# Shaping a minibinder against dihydrofolate reductase

The target is dihydrofolate reductase from Phlebobranchia: MPAKDIKIHSVVACCNNGGIGFKGRLPWRLPKEMKYFKRITTGEVEEFGGRRNVVIIGRKTWESIPKSFKPLKDRINIVISRTLDKDCEGPDLVVNSLDELIDLLHSKPWCDKINQVFNIGGNEIYKLIHNSQYCGKIYLTRVLADLQCDTFLENLDDNFTKLPTEGFPEVPQGIQMDKNDLQWKVEVYEKKTT

The starting design is an 84-residue minibinder: MSDEELVRLLRKYGLRFYNRMVEQGHEDKAEEQLEEVEELIEEVKSKSDEEIIAKFVNIVQFFAVDYDLDDDEEEEILDEVLSQ

The two are predicted to dock like this:
Amino acid sequence: MPAKDIKIHSVVACCNNGGIGFKGRLPWRLPKEMKYFKRITTGEVEEFGGRRNVVIIGRKTWESIPKSFKPLKDRINIVISRTLDKDCEGPDLVVNSLDELIDLLHSKPWCDKINQVFNIGGNEIYKLIHNSQYCGKIYLTRVLADLQCDTFLENLDDNFTKLPTEGFPEVPQGIQMDKNDLQWKVEVYEKKTT
Amino acid sequence: MSDEELVRLLRKYGLRFYNRMVEQGHEDKAEEQLEEVEELIEEVKSKSDEEIIAKFVNIVQFFAVDYDLDDDEEEEILDEVLSQ
């Protein structure tokens, strides 16, 4: 079967110093940003045709989702983990490596069931995807605040170019106001051709 | 905040979410959610308040997205839980 080049897009939020977490939790509470997250990863996908977006989830991020809200609604949930049993209940699938994921996504029946593929972290999965040939767009939420963090996203400047957000209608434009007077904005990046 | 007050808040909102999910036709998920809150209540004596509250805040945020909790109600719940 001729394989179409697969792109794995990332959806990630960081505060001013690139921080994405503190003690295994998000350092912020952004209800409107969380609704954006659901919207962009779910999309207005062609449920009529039976296809759904995929979310790629690392083990720690999967474990941080409350069990009664797993799997994430209206998306195919694929966990990448070297340690989780492939038969474990909850995820739609478990894969042990990026190579296995790519092979799976190109094979029947999955190649007929998927629309877009989104990586939702955690940090080791962002690093894995961003350094791979499969890296698509990075939808980065900048939380405009200085918050205490112990986990940090790899800096994007060396390997990625920021794109004008006007070309991405699914992305809110400009600075958004959220609860507790926190502000955020979305930037879109693509990997440099080097 | 006392363990009894934390348990009372967890039960209060766990039951509210259960009832909302049942009203929306999601009885099986409502039972799973209530069981998850009851497990958290059992952990109150063995885990720090900070850890328990963080887990419950996470439940509130996911509930808000999946079952359309309005922003003002979500804020009210979070303010009460986090003011402890």
């Amino acid at each position: 079967m001729p394989a179409k080049d697969i792109k794995i897009h990332s959806v990630v939020a960081c505060c001013n110093n690139g921080g994405i977490g503190f003690k295994g939790r998000l350092p912020w509470r952004l209800p409107k940003e969380m609704k954006y997250f659901k919207r962009i990863t779910t999309g207005e996908v062609e449920e009529f045709g039976g296809r759904r977006n995929v979310v790629i989830i690392g083990r720690k991020t999967w474990e941080s989702i409350p069990k009664s809200f797993k799997p994430l609604k209206d998306r195919i949930n694929i966990v990448i983990s070297r340690t989780l049993d492939k038969d474990c209940e909850g995820p739609d699938l478990v894969v042990n490596s990026l190579d296995e994921l790519i092979d799976l996504l190109h094979s029947k029946p999955w190649c007929d069931k998927i629309n877009q593929v989104f990586n939702i972290g955690g940090n080791e999965i962002y690093k894995l995807i961003h350094n791979s040939q499969y890296c698509g767009k990075i939808y980065l939420t900048r939380v405009l605040a200085d918050l205490q963090c112990d986990t940090f996203l790899e800096n994007l400047d060396d390997n990625f170019t920021k794109l004008p957000t006007e070309g991405f209608p699914e992305v809110p434009q400009g600075i958004q106001m959220d609860k507790n007077d926190l502000q955020w904005k979305v930037e879109v990046y693509e990997k440099k051709t080097t | 905040m006392s363990d009894e007050e934390l348990v009372r808040l967890l039960r209060k909102y766990g039951l509210r979410f259960y009832n909302r999910m049942v009203e929306q036709g999601h009885e099986d998920k409502a039972e799973e959610q209530l069981e998850e809150v009851e497990e958290l209540i059992e952990e109150v004596k063995s885990k720090s308040d900070e850890e328990i509250i963080a887990k419950f805040v996470n439940i509130v945020q996911f509930f808000a997205v999946d079952y359309d909790l309005d922003d003002d109600e979500e804020e009210e719940i979070l303010d009460e839980v986090l003011s402890q």

The site on the target combines nonpolar residues, including P31, M34, P66 and F69, with the basic side chains of R29, K35, K38 and K67. The binder meets it with helices 2, 3 and 4.

All structures and outcomes here are computed predictions, not laboratory measurements. Each step modifies the incumbent, the best design so far, and its substitutions are kept only if they improve on it.

## Step 1: V65W

V65, in binder helix 3, touches target M34, K35 and K38. Introduced into this binder, V65W is a large setback for predicted binding. Tryptophan reaches target F37 but leaves K35, and contacts elsewhere disappear, suggesting that the ring is too bulky.

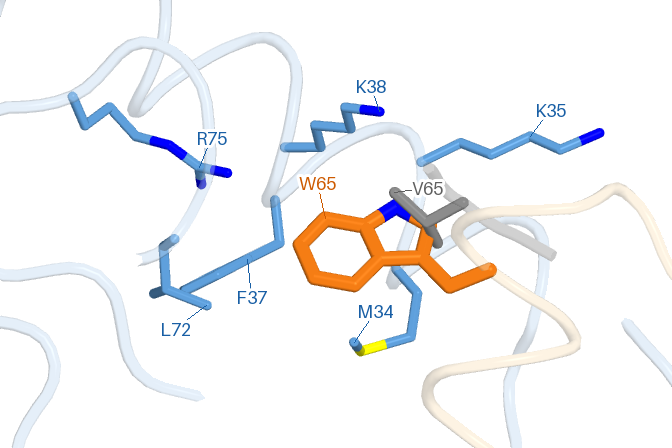
V65W near target M34, K35, F37 and K38, with the old side chain gray, the new one orange and target residues blue. Here and below, any dashes link polar atoms that lie close in one sampled model; only those that persist from model to model count as bonds in the text.

## Step 2: E50D

E50, in helix 3, has no stable target contact. By the model's reckoning, the E50D variant binds about as well as the incumbent. Aspartate keeps the charge and likewise finds no partner.

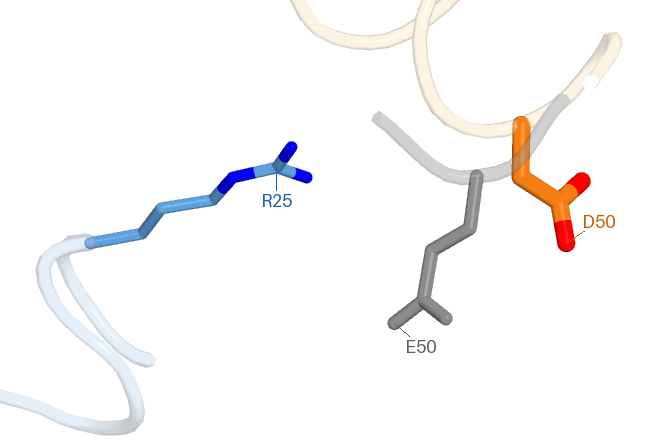
E50D with target R25.

## Step 3: E32L+E36D+E39D

In helix 2, E32 grazes target S68, E36 hydrogen-bonds to target K67 and S68, and E39 forms a salt bridge with that lysine. Once E32L+E36D+E39D is in the sequence, predicted affinity is essentially unchanged. Leucine rests against target S68, and both aspartates preserve the glutamates' interactions, so shorter acids apparently suffice.

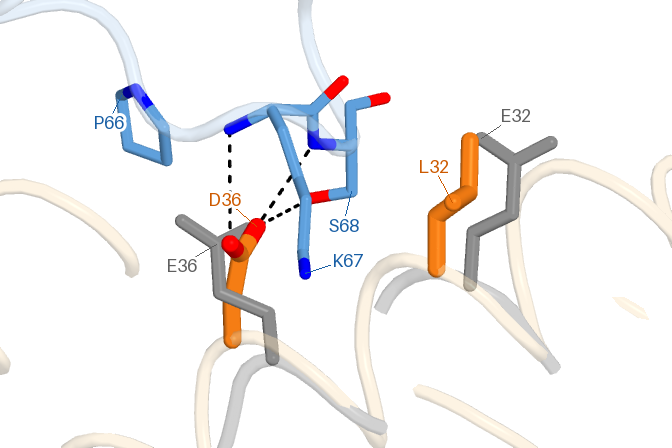
E36D and E32L beside target P66, K67 and S68.

## Step 4: E36D+E50D+Q61M

E36 engages target P66, K67 and S68, E50 is free, and Q61 in helix 3 touches target M34. In this binder, E36D+E50D+Q61M improves predicted binding, and the variant becomes the incumbent. D36 keeps the hydrogen bonds, D50 remains free, and M61 spreads across target L30, P31 and M34. Added nonpolar contact is a plausible explanation, although Q61M is not tested alone.

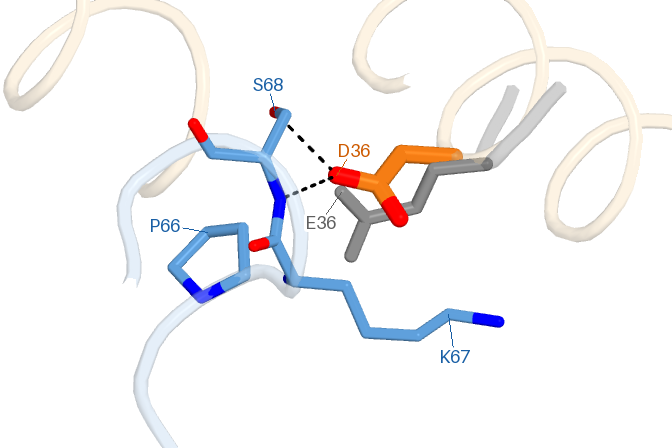
E36D beside target P66, K67 and S68.

## Step 5: E38R+E39D+D66K

E38 in helix 2 is unengaged, E39 pairs with target K67, and D66 in helix 3 pairs with target K38. The model makes the E38R+E39D+D66K variant a far weaker binder than the incumbent. Both salt bridges vanish, R38 finds no partner, and the binder shifts. Adding positive charge near a basic surface is the likely problem.

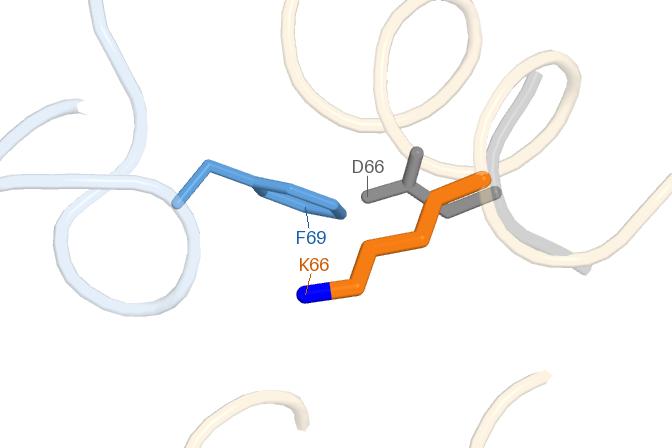
D66K near target F69, with the old binder laid onto the new pose.

## Step 6: Q33T+E39Y+L82Q

Q33 in helix 2 brushes target S68, E39 pairs with target K67, and L82 in helix 4 touches target R29. With Q33T+E39Y+L82Q in place, expected affinity stays about level. T33 hydrogen-bonds to target S68, while Y39 disengages and Q82 makes only glancing contact. Gains may offset losses, or these contacts may matter little.

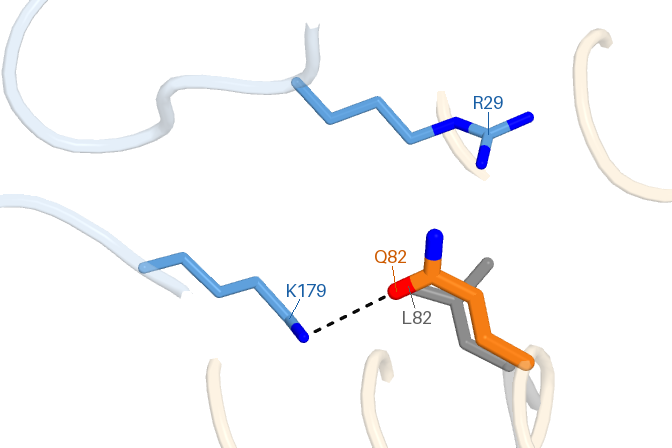
L82Q near target R29 and K179.

## Step 7: D71Y

D71, in helix 4, forms a salt bridge with target K35. Introduced here, D71Y is an improvement for modelled binding and is carried forward. Tyrosine hydrogen-bonds to the same lysine and lies against target P31 and K179 as the binder repositions. The ring probably helps by covering nonpolar surface while retaining a polar link.

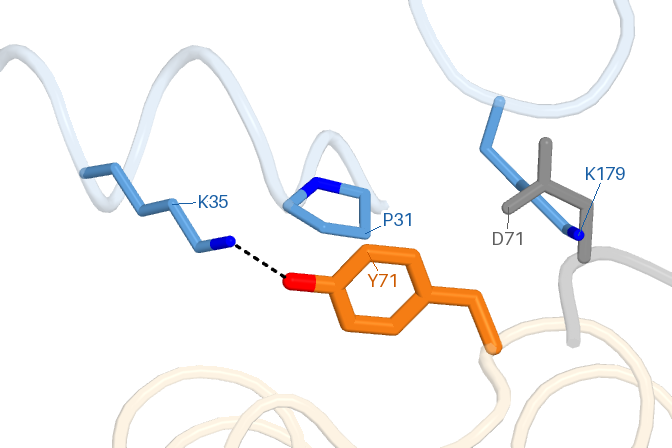
D71Y among target P31, K35 and K179, with the old binder laid onto the new pose.

## Step 8: D36E+F62Q+D66E

D36 hydrogen-bonds to target S68, F62 in helix 3 sits against target M34, P66 and F69, and D66 pairs with target K38. By the model's reckoning, the D36E+F62Q+D66E variant is weaker than the incumbent. Both longer acids keep their partners, while Q62 loses target M34. A polar amide may suit this nonpolar patch poorly, though its effect is not isolated.

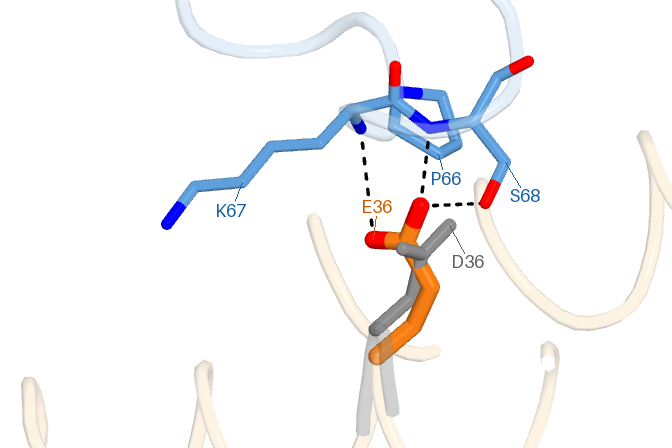
D36E beside target P66, K67 and S68.

## Step 9: E75D

E75, in helix 4, pairs with target R29 and hydrogen-bonds to target N180. Once E75D is present, computed affinity is about the same. Aspartate keeps both interactions and also touches target K179, so the extra length seems unnecessary.

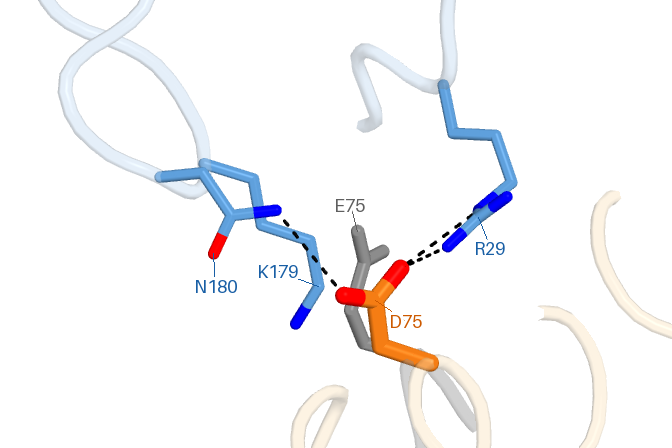
E75D among target R29, K179 and N180.

## Step 10: E32D+F62Y+Y71L

E32 skims target S68, F62 occupies the nonpolar patch, and Y71 contacts target P31, K35 and K179. In this binder, E32D+F62Y+Y71L is neutral for predicted binding. D32 stays peripheral, Y62 keeps target P66 and F69 but not M34, and L71 loses only the hydrogen bond. A ring at 62 and nonpolar contact at 71 may be enough.

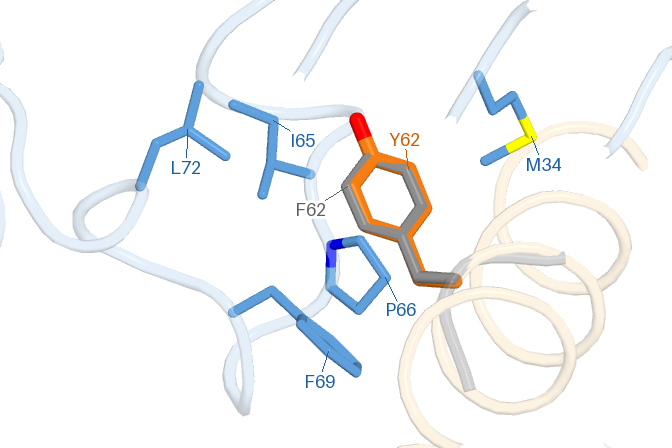
F62Y among target M34, I65, P66, F69 and L72.

## Step 11: E76K

E76, in helix 4, makes no lasting target contact. The model rates the E76K variant about as good a binder as the incumbent. Lysine also stays clear of the target, which probably explains why the charge reversal is tolerated.

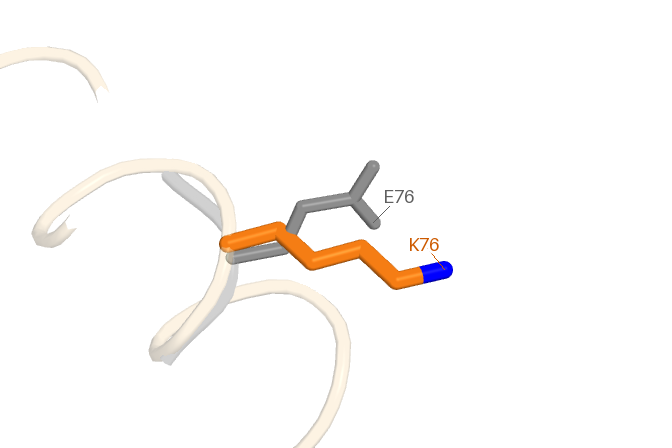
E76K, with no target residue close enough to draw.

## Step 12: L78I

L78, in helix 4, leans on target R29. With L78I in the sequence, predicted affinity holds steady. Isoleucine, similar in size and character, maintains that contact.

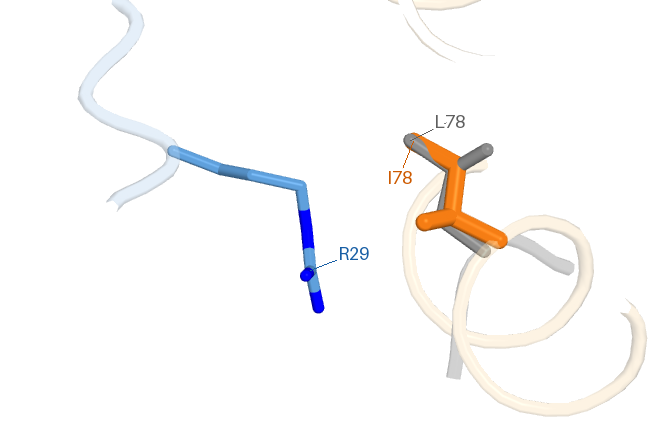
L78I beside target R29.

## Step 13: N58Y

N58, in helix 3, hydrogen-bonds to the backbone of target S64 and touches target P66. Introduced into the incumbent, N58Y is a major setback for computed binding. Tyrosine contacts target L26, S64 and P66 but forfeits the hydrogen bond. A compact amide seems to fit here better than a ring.

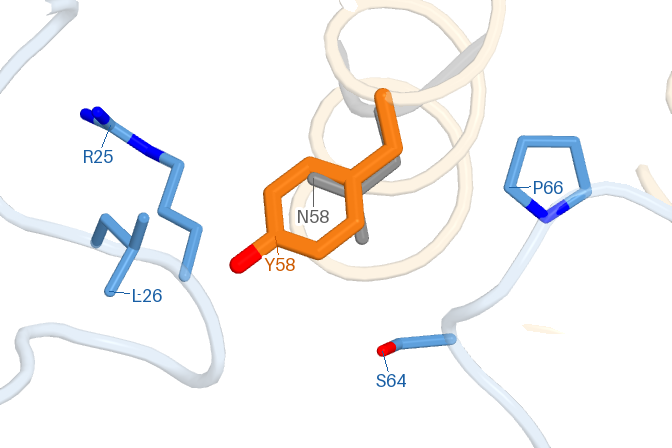
N58Y among target R25, L26, S64 and P66.

## Step 14: F62Y+D66F+Y71E

F62 covers the nonpolar patch, D66 pairs with target K38, and Y71 meets target P31, K35 and K179. In the model, the F62Y+D66F+Y71E variant binds far more weakly than the incumbent. Y62 stays on the patch, F66 loses the salt bridge, and E71 trades the ring's contacts for a bridge to target K32. Since Y62 is tolerated in step 10, suspicion falls on the other two substitutions.

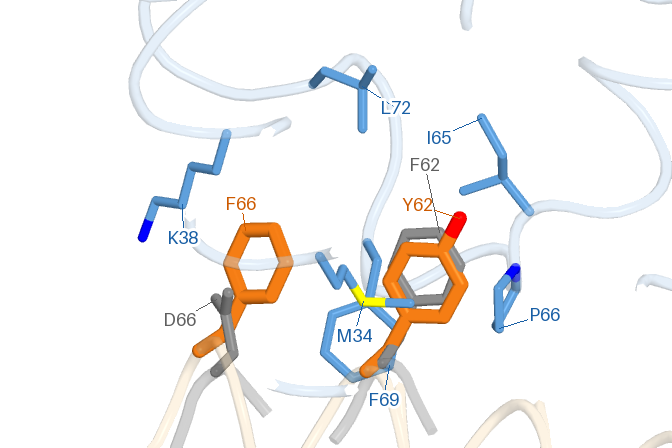
F62Y and D66F near target M34, K38, P66 and F69.

## Step 15: I59T+F62V+L78H

I59 in helix 3 touches target P66, F62 covers the same patch, and L78 meets target R29. Once I59T+F62V+L78H is in place, expected affinity is much lower. T59 and V62 keep their partners, but H78 disengages and binder Y71 leaves target P31 and K179. Smaller or more polar side chains may together loosen the interface.

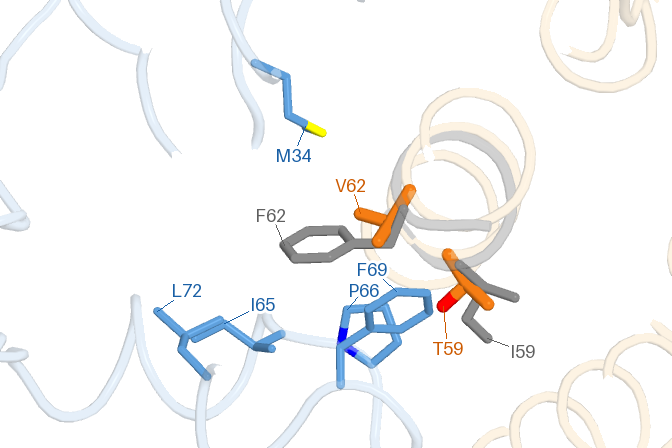
F62V and I59T near target M34, P66 and F69.

## Step 16: D36Y+D66R+Y71I

D36 hydrogen-bonds to target S68, D66 pairs with target K38, and Y71 lies against target P31 and K179. In this binder, D36Y+D66R+Y71I is a severe setback for predicted binding. Y36 loses the hydrogen bonds, R66 exchanges the salt bridge for a backbone hydrogen bond to target S68, and I71 scarcely reaches target K179. Any of these losses could contribute.

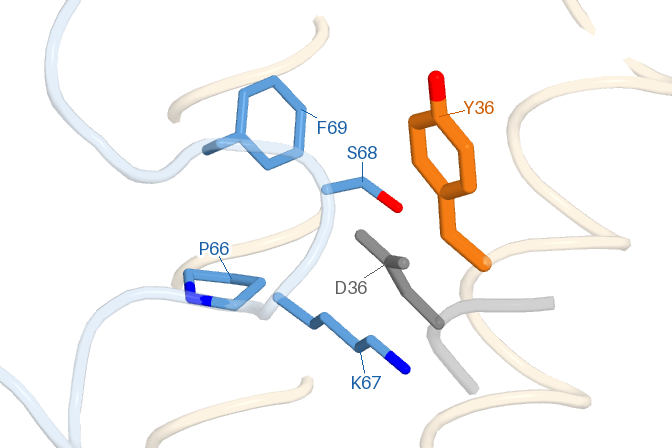
D36Y beside target P66, K67, S68 and F69.

## Step 17: A54L+N58H+E75L

A54 in helix 3 touches target R25, N58 bonds to the backbone of target S64, and E75 engages target R29 and N180. By the model's reckoning, the A54L+N58H+E75L variant is much weaker than the incumbent. L54 keeps its partner and H58 keeps the hydrogen bond, while L75 loses both polar interactions. That loss, or added bulk at 54 and 58, may be responsible.

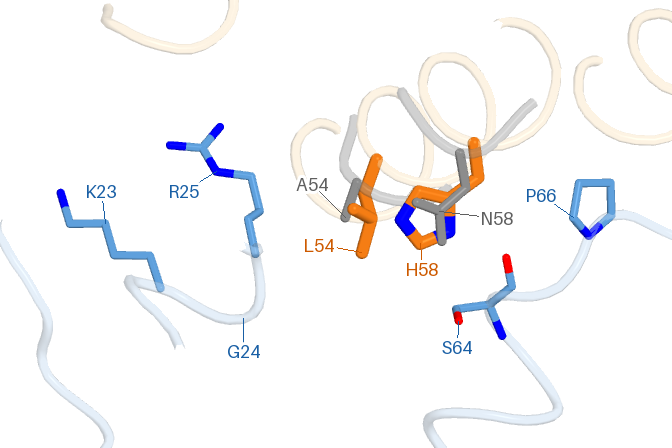
N58H and A54L near target K23, R25, S64 and P66.

## The resulting design: E36D+E50D+Q61M+D71Y

The best design comes from step 7 and is predicted, with a confidently modelled interface, to bind far better than the start: MSDEELVRLLRKYGLRFYNRMVEQGHEDKAEEQLEDVEELIEEVKSKSDDEIIAKFVNIVMFFAVDYDLDYDEEEEILDEVLSQ

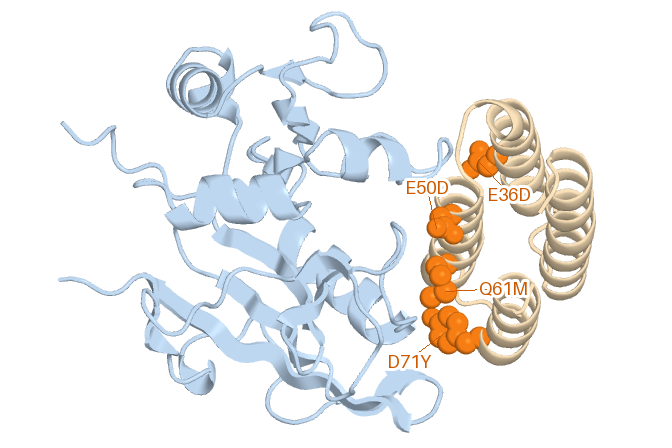
The final complex, with the target pale blue, the binder pale orange and side chains that differ from the start as orange spheres.

## What the target asks of a binder

The predictions favor a nonpolar center over target P31, M34, P66 and F69. On the binder, this means methionine at 61, an aromatic ring at 62, compact valine at 65, and tyrosine or leucine at 71. Of the retained substitutions, only D71Y shows a predicted benefit on its own.

Around that center, they favor asparagine at 58 for the backbone of target S64, an acid at 36 for target S68, and acids at 66 and 75 for target K38 and R29. Either acid length appears acceptable at 36 and 75, and binder positions 32, 39, 50 and 76 tolerate some change.

The clearest things to avoid are large rings at 58 and 65. Combined substitutions also argue, less directly, against removing the ring at 62 or the acids at 36, 66 and 75. Every variant without an acid at 66 is predicted to bind far more weakly.